How does a small protein hold a surface that is greasy and charged at once? This site offers aromatic rings and aliphatic side chains, with arginines, lysines and acids set among them. A binder must cover the greasy parts without burying a charge unpaired, and must answer the charged parts without giving up close packing. That is the problem to keep in mind.

The target is an exosome subunit from the archaeon Aciduliprofundum; the exosome is a complex that processes and degrades RNA. The binder is a nanobody, a single antibody domain that usually makes contact through three loops, CDR1, CDR2 and CDR3. Residues are numbered sequentially along each chain, not by an antibody scheme.

Target sequence: MIKYIYFRCFAHATEDIDKVRKAFKFITQKDNFKEREEKGYYGNKIIILETKITKKNEVVEFWRRMKDYGIVDEILPMLDEIVDEQGMLYLRFDKQQAYLEKLALTIHGDSIAMHAKLESYPMKKGKAISNFKKFVEEI

Starting binder sequence: EVQLVESGGGLVQPGGSLRLSCAASGGPLRHFYIGWFRQAPGKEREFVAAIDGSSGITAYADSVKGRFTISADNSKNTAYLQMNSLKPEDTAVYYCAKGAGEFAEDWGQGTLVTVSS

The predicted pose of the binder on its target:
């Protein structure tokens, strides 16, 4: 039903990297995520955190957790807006709330960004959405 | 899969400018981190610049900082790389991709930039 889940987050030079790491671990439940240092527009340091969930049991566990926290209920009426024509589902989680161990969706760009590849055969947005609804109902 | 198509490459003299485009289809650019990479003959592909389509946060390799500017126009679903003060060592095939790190995917076909007198 879901091929993978990808996560990405930035830590700016003015942020406490350990707090950003804690927030990222809380959302992703991954300890072994990748970190990479780059330079920003003004030459400031930016650290990019990334991870991907590909194991079926971990994908199921992530979405059960989203269901338990009420995130699934929050996104179900919005699926047509947050799923693209290729079956990619997009969410963003608030970094501050995640540091405080709370799952909160946000529209802010500076967030913990997530996308999940929804499967369908043939690949159609409507079919992918229908399959996702069935998946989250059954878990 | 997001489809990415690069354009805008060409021949330019040292000190000149070019603007590359990375047009995206199959998904809205505002959700992606779009990276530009380049590969010179006989060298490994290297990171050039990246932008997060939603936040506008940018990142640059040290070799291009101050000379290159990455931007995005979400209404046109296109990312741009403005390259100023071009040098012969900027000669390469330039690629865009979804992502900017180890997980970069959906690579374009590339556009050739040649900086030569």
């Amino acid at each position: 039903m879901i091929k993978y889940i990808y996560f990405r987050c930035f830590a700016h030079a003015t942020e406490d990297i350990d707090k950003v790491r804690k927030a990222f671990k809380f959302i992703t439940q991954k300890d072994n995520f990748k970190e990479r240092e780059e330079k920003g527009y003004y030459g400031n340091k930016i650290i990019i955190l990334e991870t991907k969930i590909t194991k079926k049991n971990e994908v199921v566990e992530f979405w059960r957790r989203m269901k338990d926290y009420g995130i699934v209920d929050e996104i179900l009426p919005m699926l047509d807006e947050i799923v693209d024509e290729q079956g990619m589902l997009y969410l963003r989680f608030d970094k501050q709330q995640a540091y405080l161990e709370k799952l909160a969706l946000t529209i802010h760009g500076d967030s913990i960004a997530m996308h999940a590849k929804l499967e369908s055969y043939p690949m159609k947005k409507g079919k992918a959405i229908s399959n996702f609804k069935k998946f989250v109902e059954e878990i | 899969e997001v489809q990415l198509v690069e354009s805008g490459g060409g021949l330019v003299q040292p000190g000149g400018s070019l603007r590359l485009s990375c047009a995206a289809s199959g998904g809205p650019l505002r959700h992606f981190y779009i990276g530009w990479f380049r590969q010179a003959p006989g060298k490994e592909r290297e990171f050039v610049a990246a932008i997060d389509g939603s936040s506008g946060i940018t990142a640059y390799a040290d070799s291009v900082k101050g000379r290159f500017t990455i931007s995005a126009d979400n209404s046109k679903n296109t990312a741009y790389l403005q390259m100023n003060s071009l040098k012969p060592e900027d000669t390469a095939v330039y690629y865009c991709a979804k992502g900017a790190g180890e997980f970069a995917e959906d690579w374009g076909q590339g556009t050739l930039v040649t900086v030569s007198s």

Structures and outcomes alike are computed here, not measured: each mutant is judged on a predicted model of the complex and how favourable its interface looks.

In the starting model, binder Asp52 forms salt bridges with target Arg8 and Arg92. Binder Tyr33 covers target Arg8, Phe10 and Ile48, while binder Phe103 lies among target Tyr6, Lys34, Glu50, Thr51 and Lys52. The starting design is the first incumbent. Each mutant is built on the incumbent of the moment and replaces it only if it is predicted to be better.

## H31R

Binder His31, in CDR1, becomes arginine. Is complex formation with the target favoured or disfavoured by H31R?

Result: Neither; formation is predicted to be about the same, and the incumbent stays. His31 packs against target Tyr90. Arg31 keeps that contact and adds a side-chain hydrogen bond to the backbone of target Glu81, but neighbouring binder Phe32 loses its own packing on Tyr90. Perhaps the gain and the loss roughly cancel.

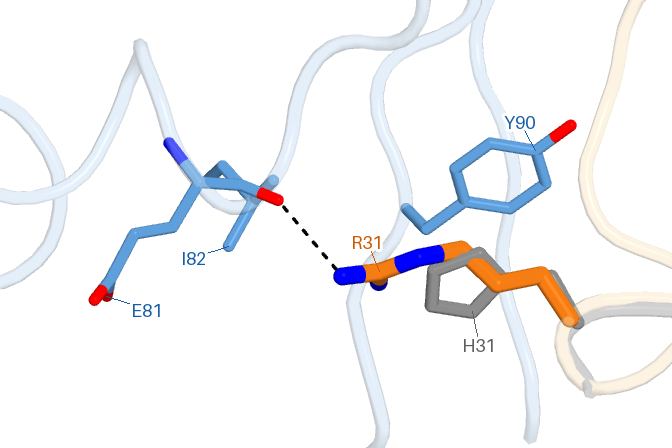
Binder edit H31R near target Glu81, Ile82 and Tyr90, with the old side chain gray, the new one orange and the target's residues blue. The close-ups each come from a single predicted structure, whose polar contacts are dashed; a bond that most other predictions lack is treated as absent in the text.

## F32Y, D52A and G101A

Three loops change together: F32Y in CDR1, D52A in CDR2 and G101A in CDR3. Would this variant be preferred over the incumbent for engaging the target?

Result: No, the incumbent is predicted to bind better. Before the edits, Phe32 packs on target Tyr90, Asp52 pairs with target Arg8 and Arg92, and Gly101 only grazes target Arg36 and Glu50. The mutant's model is too uncertain to read new contacts from. Alanine carries no charge to pair with the two arginines, which may contribute, but the three edits cannot be separated.

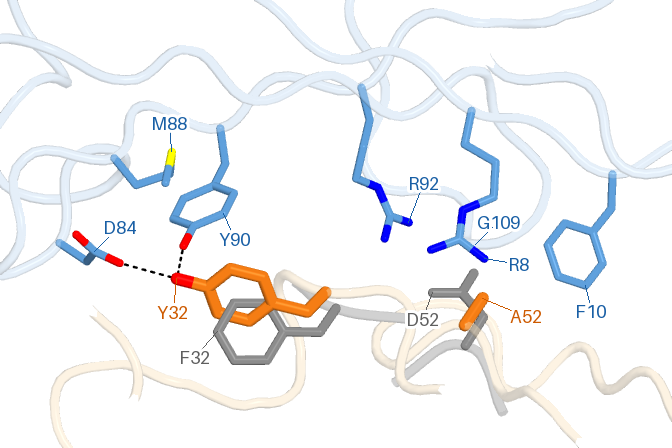
Binder edits F32Y and D52A, with target Arg8, Phe10, Tyr90 and Arg92 among the residues drawn.

## G26I and E105Y

Gly26, at the start of CDR1, becomes isoleucine, and Glu105, in CDR3, becomes tyrosine. Predict the outcome of G26I with E105Y on complex formation with the target.

Result: Complex formation is predicted to be disfavoured, so the incumbent stays. Both original residues touch the target only lightly: Gly26 near Asp84 and Gln86, Glu105 near Tyr4, Lys52 and His115. No reliable placement emerges for the mutant. Both edits add bulk, and E105Y also removes a negative charge close to target Lys52; either could matter, and nothing here tells them apart.

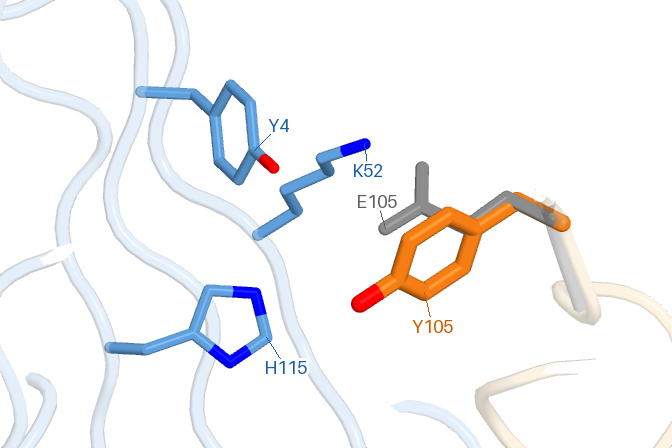
Binder edit E105Y laid onto the earlier design's pose, near target Tyr4, Lys52 and His115.

## S54D, A59Q, E102W and F103H

Two edits fall in CDR2, S54D and A59Q, and two in CDR3, E102W and F103H. Would they tighten or loosen the grip on the target?

Result: Loosen it, by prediction; the incumbent stays. Ser54 lies lightly against target Arg92 and Gly109, Ala59 packs on target Glu38, and Glu102 on target Lys34. Phe103 has the broadest contact, spanning target Tyr6, Lys34, Glu50, Thr51 and Lys52. The new arrangement cannot be trusted in detail. Tryptophan at 102 gives up a negative charge beside a lysine, a plausible cost, though any of the four edits may be to blame.

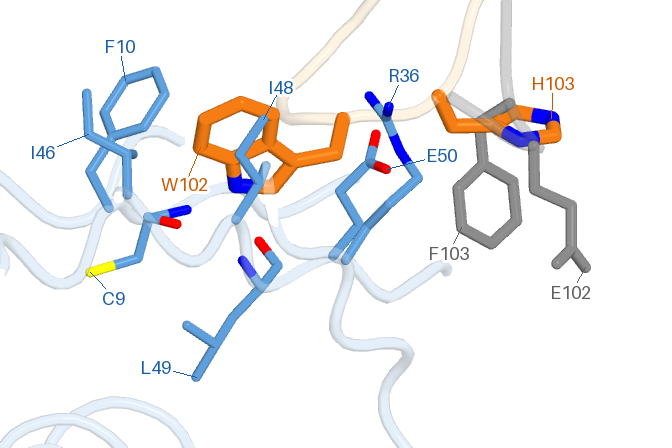
Binder edits E102W and F103H laid onto the earlier design's pose, with target Phe10, Arg36, Ile48 and Glu50 among the residues drawn.

## P28K, I57P and A59F

Here P28K alters CDR1, while I57P and A59F alter CDR2. Is complex formation with the target favoured or disfavoured by this set?

Result: Disfavoured, according to the prediction, and the incumbent stays. Pro28 packs on target Asp84, Ile57 on target Phe10, His12 and Asp110, and Ala59 on target Glu38. The model offers no dependable view of the replacements. Phenylalanine is much larger than alanine and may not fit where Ala59 sits, but the set does not isolate that effect.

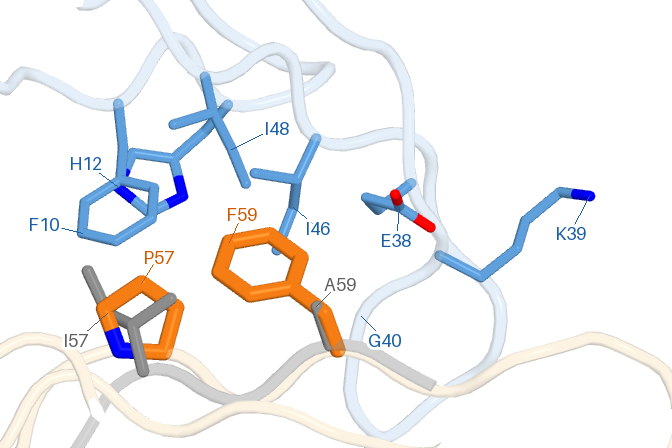
Binder edits I57P and A59F laid onto the earlier design's pose, with target Phe10, His12, Glu38 and Ile46 among the residues drawn.

## F32W, Y33F, S54L and S55Y

CDR1 takes F32W and Y33F; CDR2 takes S54L and S55Y. Would this variant be preferred over the incumbent for engaging the target?

Result: Yes, it is predicted to bind better, and it becomes the incumbent. Trp32 keeps the packing on target Tyr90 and adds a hydrogen bond to it. Phe33 retains Tyr33's contacts with target Arg8, Phe10 and Ile48. Leu54 now packs on target Arg92 and Gly109, which Ser54 merely brushed, and Tyr55 extends from Gly109 to His12 and Asp110. Larger side chains in CDR2 probably cover more of the target, though credit belongs to the group.

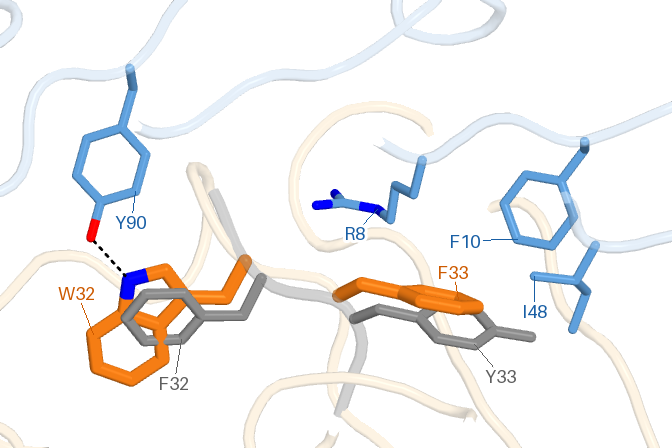
Binder edits F32W and Y33F near target Arg8, Phe10, Ile48 and Tyr90.

## H31N

Position 31 returns, this time with asparagine in place of histidine. Predict the outcome of H31N on complex formation with the target.

Result: Predicted to leave complex formation unaffected, so the incumbent stays. His31 packs on target Tyr90, and so does Asn31. With the same contact made by another polar side chain, a similar outcome is reasonable. Together with H31R, this suggests that position 31 tolerates change.

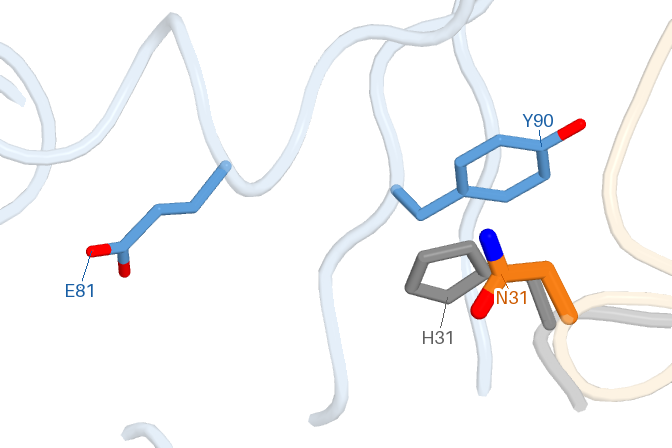
Binder edit H31N near target Glu81 and Tyr90.

## F33A

Phe33, in the middle of CDR1, is cut back to alanine. Would F33A tighten or loosen the grip on the target?

Result: Tighten it, and by a large margin in the prediction; this mutant becomes the incumbent. Ala33 still packs on target Arg8 and Phe10 but gives up Ile48. Elsewhere, binder Ala59 gains packing on target Ile46, and the backbone of binder Ala100 gains a hydrogen bond to target Arg36. The likely reading is that a smaller residue here lets neighbouring parts of the binder settle closer.

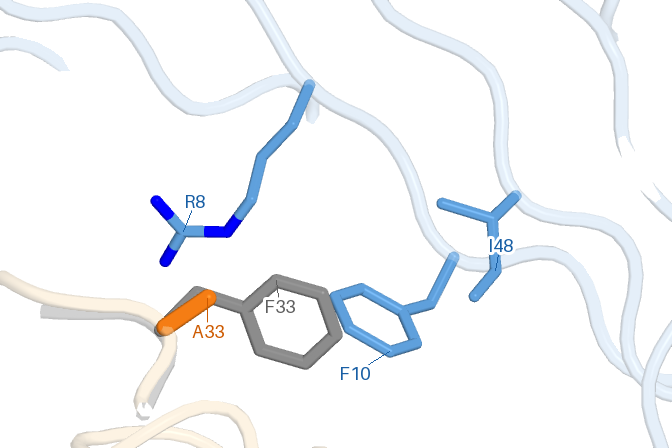
Binder edit F33A near target Arg8, Phe10 and Ile48.

## F103R

Phe103, in CDR3, becomes arginine, with nothing else altered. Is complex formation with the target favoured or disfavoured by F103R?

Result: Strongly disfavoured in the prediction; the incumbent stays. Phe103 packs on target Tyr6, Lys34, Glu50, Thr51 and Lys52. The mutant yields no pose firm enough to show where Arg103 goes. Losing an aromatic ring while placing a positive charge near two lysines is a likely cause, even with Glu50 close by. As the only edit, F103R carries the whole predicted loss.

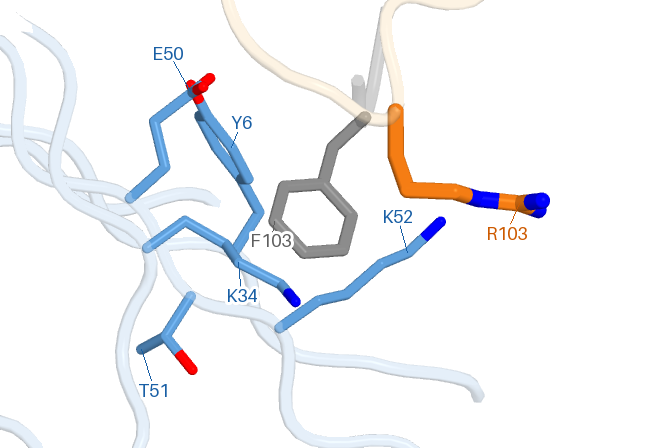
Binder edit F103R laid onto the earlier design's pose, near target Tyr6, Lys34, Glu50, Thr51 and Lys52.

## E105M

Glu105, also in CDR3, becomes methionine. Would the E105M variant be preferred over the incumbent for engaging the target?

Result: No, the incumbent is predicted to bind far better. Glu105 makes a side-chain hydrogen bond to target Tyr4. Met105 instead packs on target Tyr4, Tyr6 and Lys52. Other contacts appear, including binder Trp32 on target His115, while binder Asp62 loses its packing on target Lys39. Methionine cannot replace the acid's charge or hydrogen bond, which may be the main cost, yet the contacts alone do not account for so large a fall.

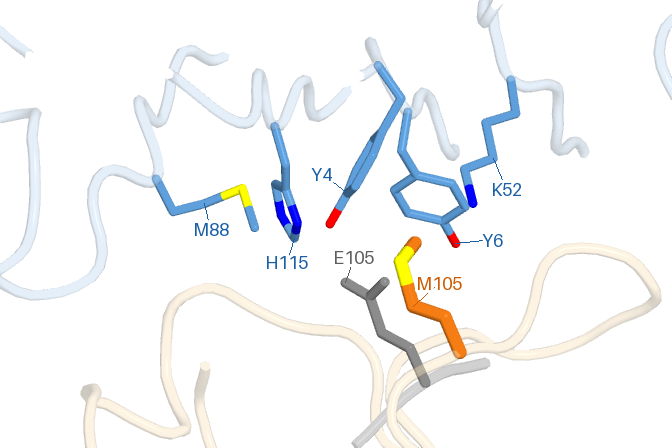
Binder edit E105M, with target Tyr4, Tyr6, Lys52 and His115 among the residues drawn.

## G26Q, P28L, A59V and G101L

Each of these edits enlarges a side chain: G26Q and P28L in CDR1, A59V in CDR2, G101L in CDR3. Predict their joint outcome on complex formation with the target.

Result: Complex formation is predicted to be disfavoured, and the incumbent stays. Yet contacts at the edited sites mostly grow. Gln26 hydrogen-bonds to target Gln86, Val59 packs on target Glu38, Ile46 and Ile48, and Leu101 packs on target Arg36, Ile48 and Glu50; only Leu28 finds no lasting partner. Meanwhile binder Ala33 loses target Phe10, Asp62 loses target Lys39, and the backbone of Glu1 loses its hydrogen bond to target Gln86. The added bulk may disturb the older contacts, but the tally does not settle it.

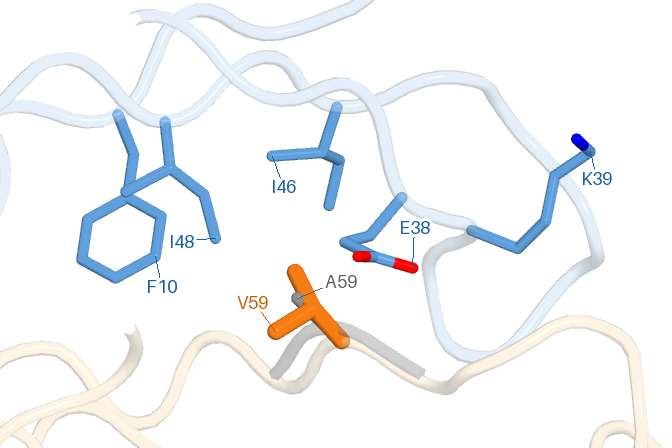
Binder edit A59V, with target Phe10, Glu38, Ile46 and Ile48 among the residues drawn.

## A100S and F103Y

Both edits are in CDR3, and each adds a hydroxyl group. Would A100S with F103Y tighten or loosen the grip on the target?

Result: Loosen it, and severely, by prediction; the incumbent stays. Ala100 packs on target Ile48 and its backbone hydrogen-bonds to target Arg36, while Phe103 holds its broad patch from target Tyr6 to Lys52. How the mutant would sit remains unclear. The added polarity may suit these packed positions poorly, but the pair leaves the fault unassigned.

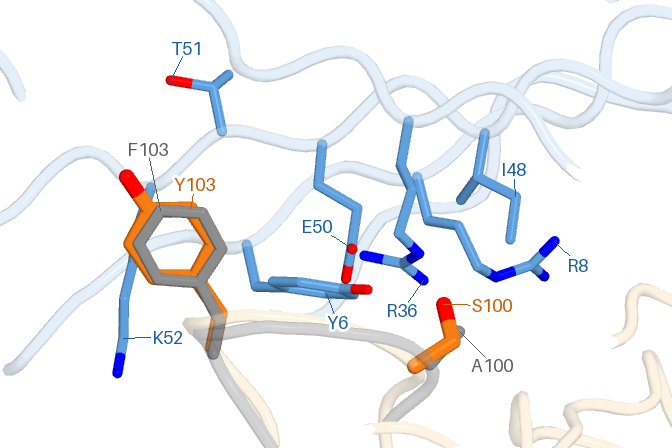
Binder edits A100S and F103Y, with target Tyr6, Arg36, Ile48 and Lys52 among the residues drawn.

## G26T, D52N, E102D and F103Y

F103Y appears again, now with G26T in CDR1, D52N in CDR2 and E102D in CDR3. Is complex formation with the target favoured or disfavoured?

Result: Disfavoured, and heavily, in the prediction; the incumbent stays. Asp52 forms salt bridges with target Arg8 and Arg92, Glu102 packs on target Lys34, and Phe103 keeps its wide contact. The modelled mutant gives no trustworthy replacement for any of these. Asparagine is neutral, so it cannot form those salt bridges; that may weigh heavily, but it is one edit of four.

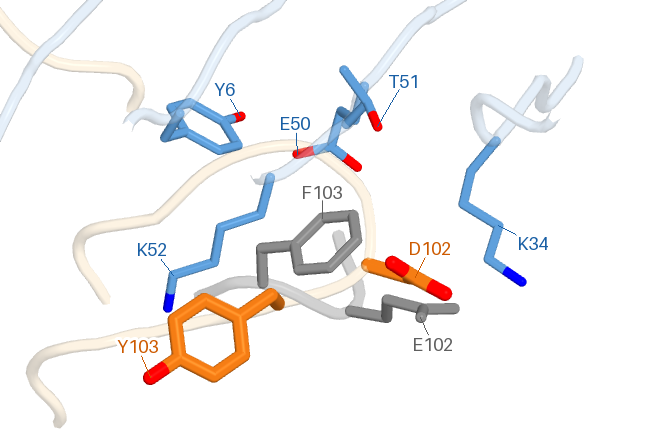
Binder edits E102D and F103Y laid onto the earlier design's pose, near target Tyr6, Lys34, Glu50, Thr51 and Lys52.

## H31N and A100P

H31N comes back in CDR1, paired with A100P in CDR3. Would this variant be preferred over the incumbent for engaging the target?

Result: Yes, it is predicted to bind better, and it becomes the incumbent. Asn31 packs on target Tyr90 as His31 did. Pro100 keeps the backbone hydrogen bond to target Arg36 and widens its packing from Ile48 alone to Arg8, Phe10, Ile48 and Glu50. Since H31N alone made little difference in an earlier background, the broader nonpolar contact of proline is the likelier source of the gain.

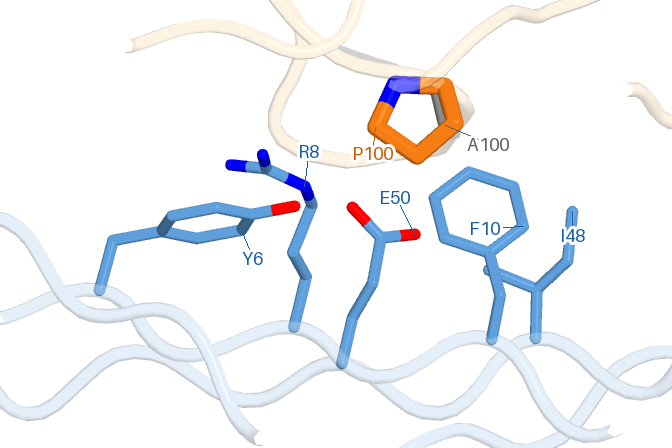
Binder edit A100P, with target Arg8, Phe10, Ile48 and Glu50 among the residues drawn.

## G26D, Y55D, I57R and P100I

Three edits introduce charge, G26D in CDR1 with Y55D and I57R in CDR2; the fourth, P100I, is in CDR3. Predict their joint outcome on complex formation with the target.

Result: Complex formation is predicted to be disfavoured, so the incumbent stays. Asp55 loses Tyr55's contact with target His12, and Ile100 keeps only target Phe10 and Ile48 from Pro100's wider packing. Arg57 gains salt bridges with target Glu15 and Asp110, but gives up packing on His12 and Ile46 and lies near target Lys95, a like charge. New charge pairs may not repay the lost packing, though the four effects stay entangled.

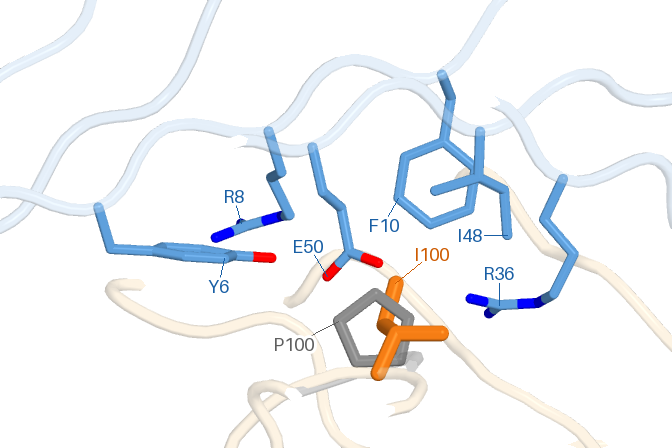
Binder edit P100I, with target Arg8, Phe10, Ile48 and Glu50 among the residues drawn.

## P28I, G53V and T58A

P28I is in CDR1; G53V and T58A are in CDR2. Would these edits tighten or loosen the grip on the target?

Result: Tighten it, by prediction, and the mutant becomes the incumbent. The edited residues themselves explain little: positions 28 and 53 have no lasting target contact before or after, and position 58 has only slight ones. The gains lie nearby, where binder Ala50 packs on target Phe10 and binder Gly66 forms backbone hydrogen bonds with target Tyr41. An indirect effect on the binder's shape or placement is possible, but the contacts do not show which edit matters.

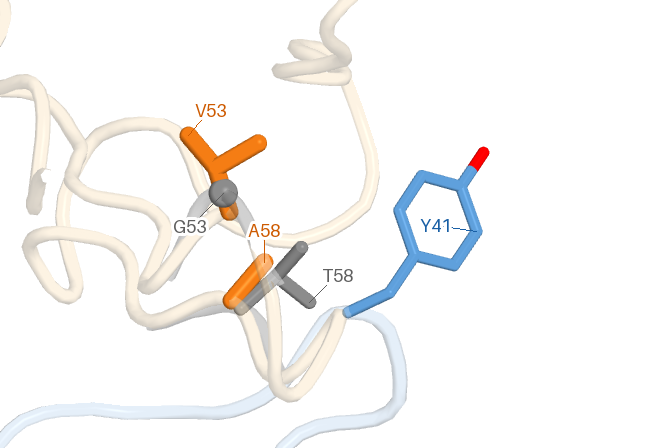
Binder edits G53V and T58A near target Tyr41.

## A33W and F103E

Ala33, in CDR1, becomes tryptophan, and Phe103, in CDR3, becomes glutamate. Is complex formation with the target favoured or disfavoured by A33W with F103E?

Result: Disfavoured, by a wide margin in the prediction; the incumbent stays. Ala33 packs on target Arg8 and Phe10, and Phe103 on target Tyr6, Lys34, Glu50, Thr51 and Lys52. No settled pose shows what replaces them. One edit puts great bulk where a small residue sat, and the other trades an aromatic ring for a charge; either could do harm, and they are not separated.

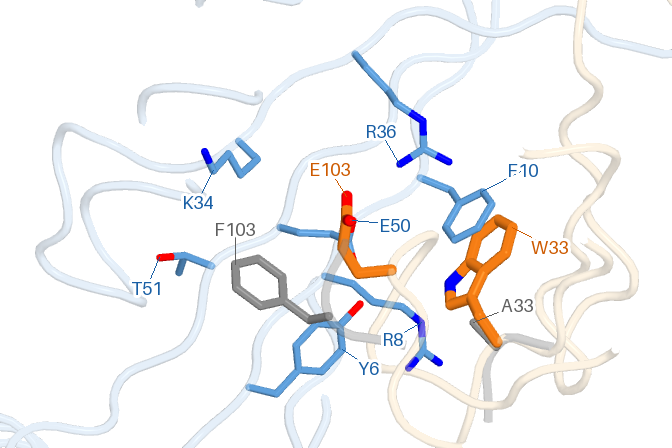
Binder edits A33W and F103E laid onto the earlier design's pose, with target Arg8, Phe10, Lys34 and Glu50 among the residues drawn.

## What this target wants from a binder

The best design overall is the mutant that brought in P28I, G53V and T58A, on top of the edits carried before it. It is predicted to be far better than the start, with a confidently modelled interface.

Best design sequence: EVQLVESGGGLVQPGGSLRLSCAASGGILRNWAIGWFRQAPGKEREFVAAIDVLYGIAAYADSVKGRFTISADNSKNTAYLQMNSLKPEDTAVYYCAKGPGEFAEDWGQGTLVTVSS

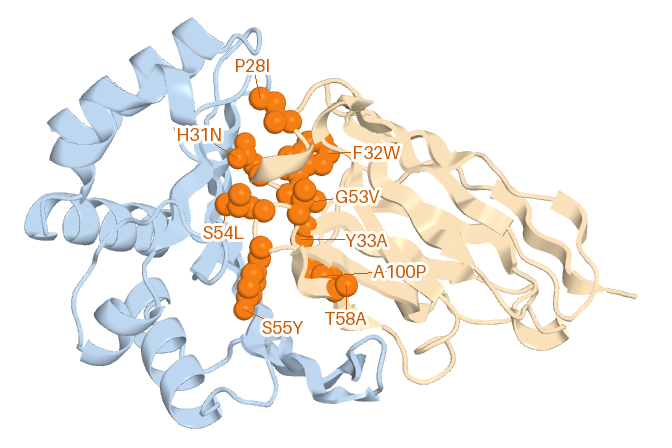
The whole complex, with the target pale blue, the binder pale orange, and the side chains that differ from the start shown as orange spheres.

What do the predictions favor? At binder position 103, an aromatic, nonpolar side chain: phenylalanine covers target Tyr6, Lys34, Glu50, Thr51 and Lys52. Arginine alone is predicted to be very costly there, and every set containing histidine, tyrosine or glutamate at 103 also falls. At position 105, keep the acid that hydrogen-bonds to target Tyr4; methionine alone does badly.

At position 33, stay small. Alanine brings a large predicted gain over phenylalanine, and tryptophan appears only in a failing pair. At position 52, aspartate answers target Arg8 and Arg92; both sets that neutralise it lose, though never by that edit alone.

Around these points, broad packing helps. Trp32 on target Tyr90, with Leu54 and Tyr55 along target Arg92, Gly109 and Asp110, arrives in a winning group. Pro100 against target Phe10, Ile48 and Glu50 looks favourable, while serine and isoleucine there appear only in losing sets. Position 31 is forgiving.

What should be avoided? Above all, charge in place of Phe103 and bulk at position 33. More tentatively, avoid replacing Gly26, Ala59 or Gly101, since every set that does so loses, even when it adds contacts. More contact is not always a better predicted fit.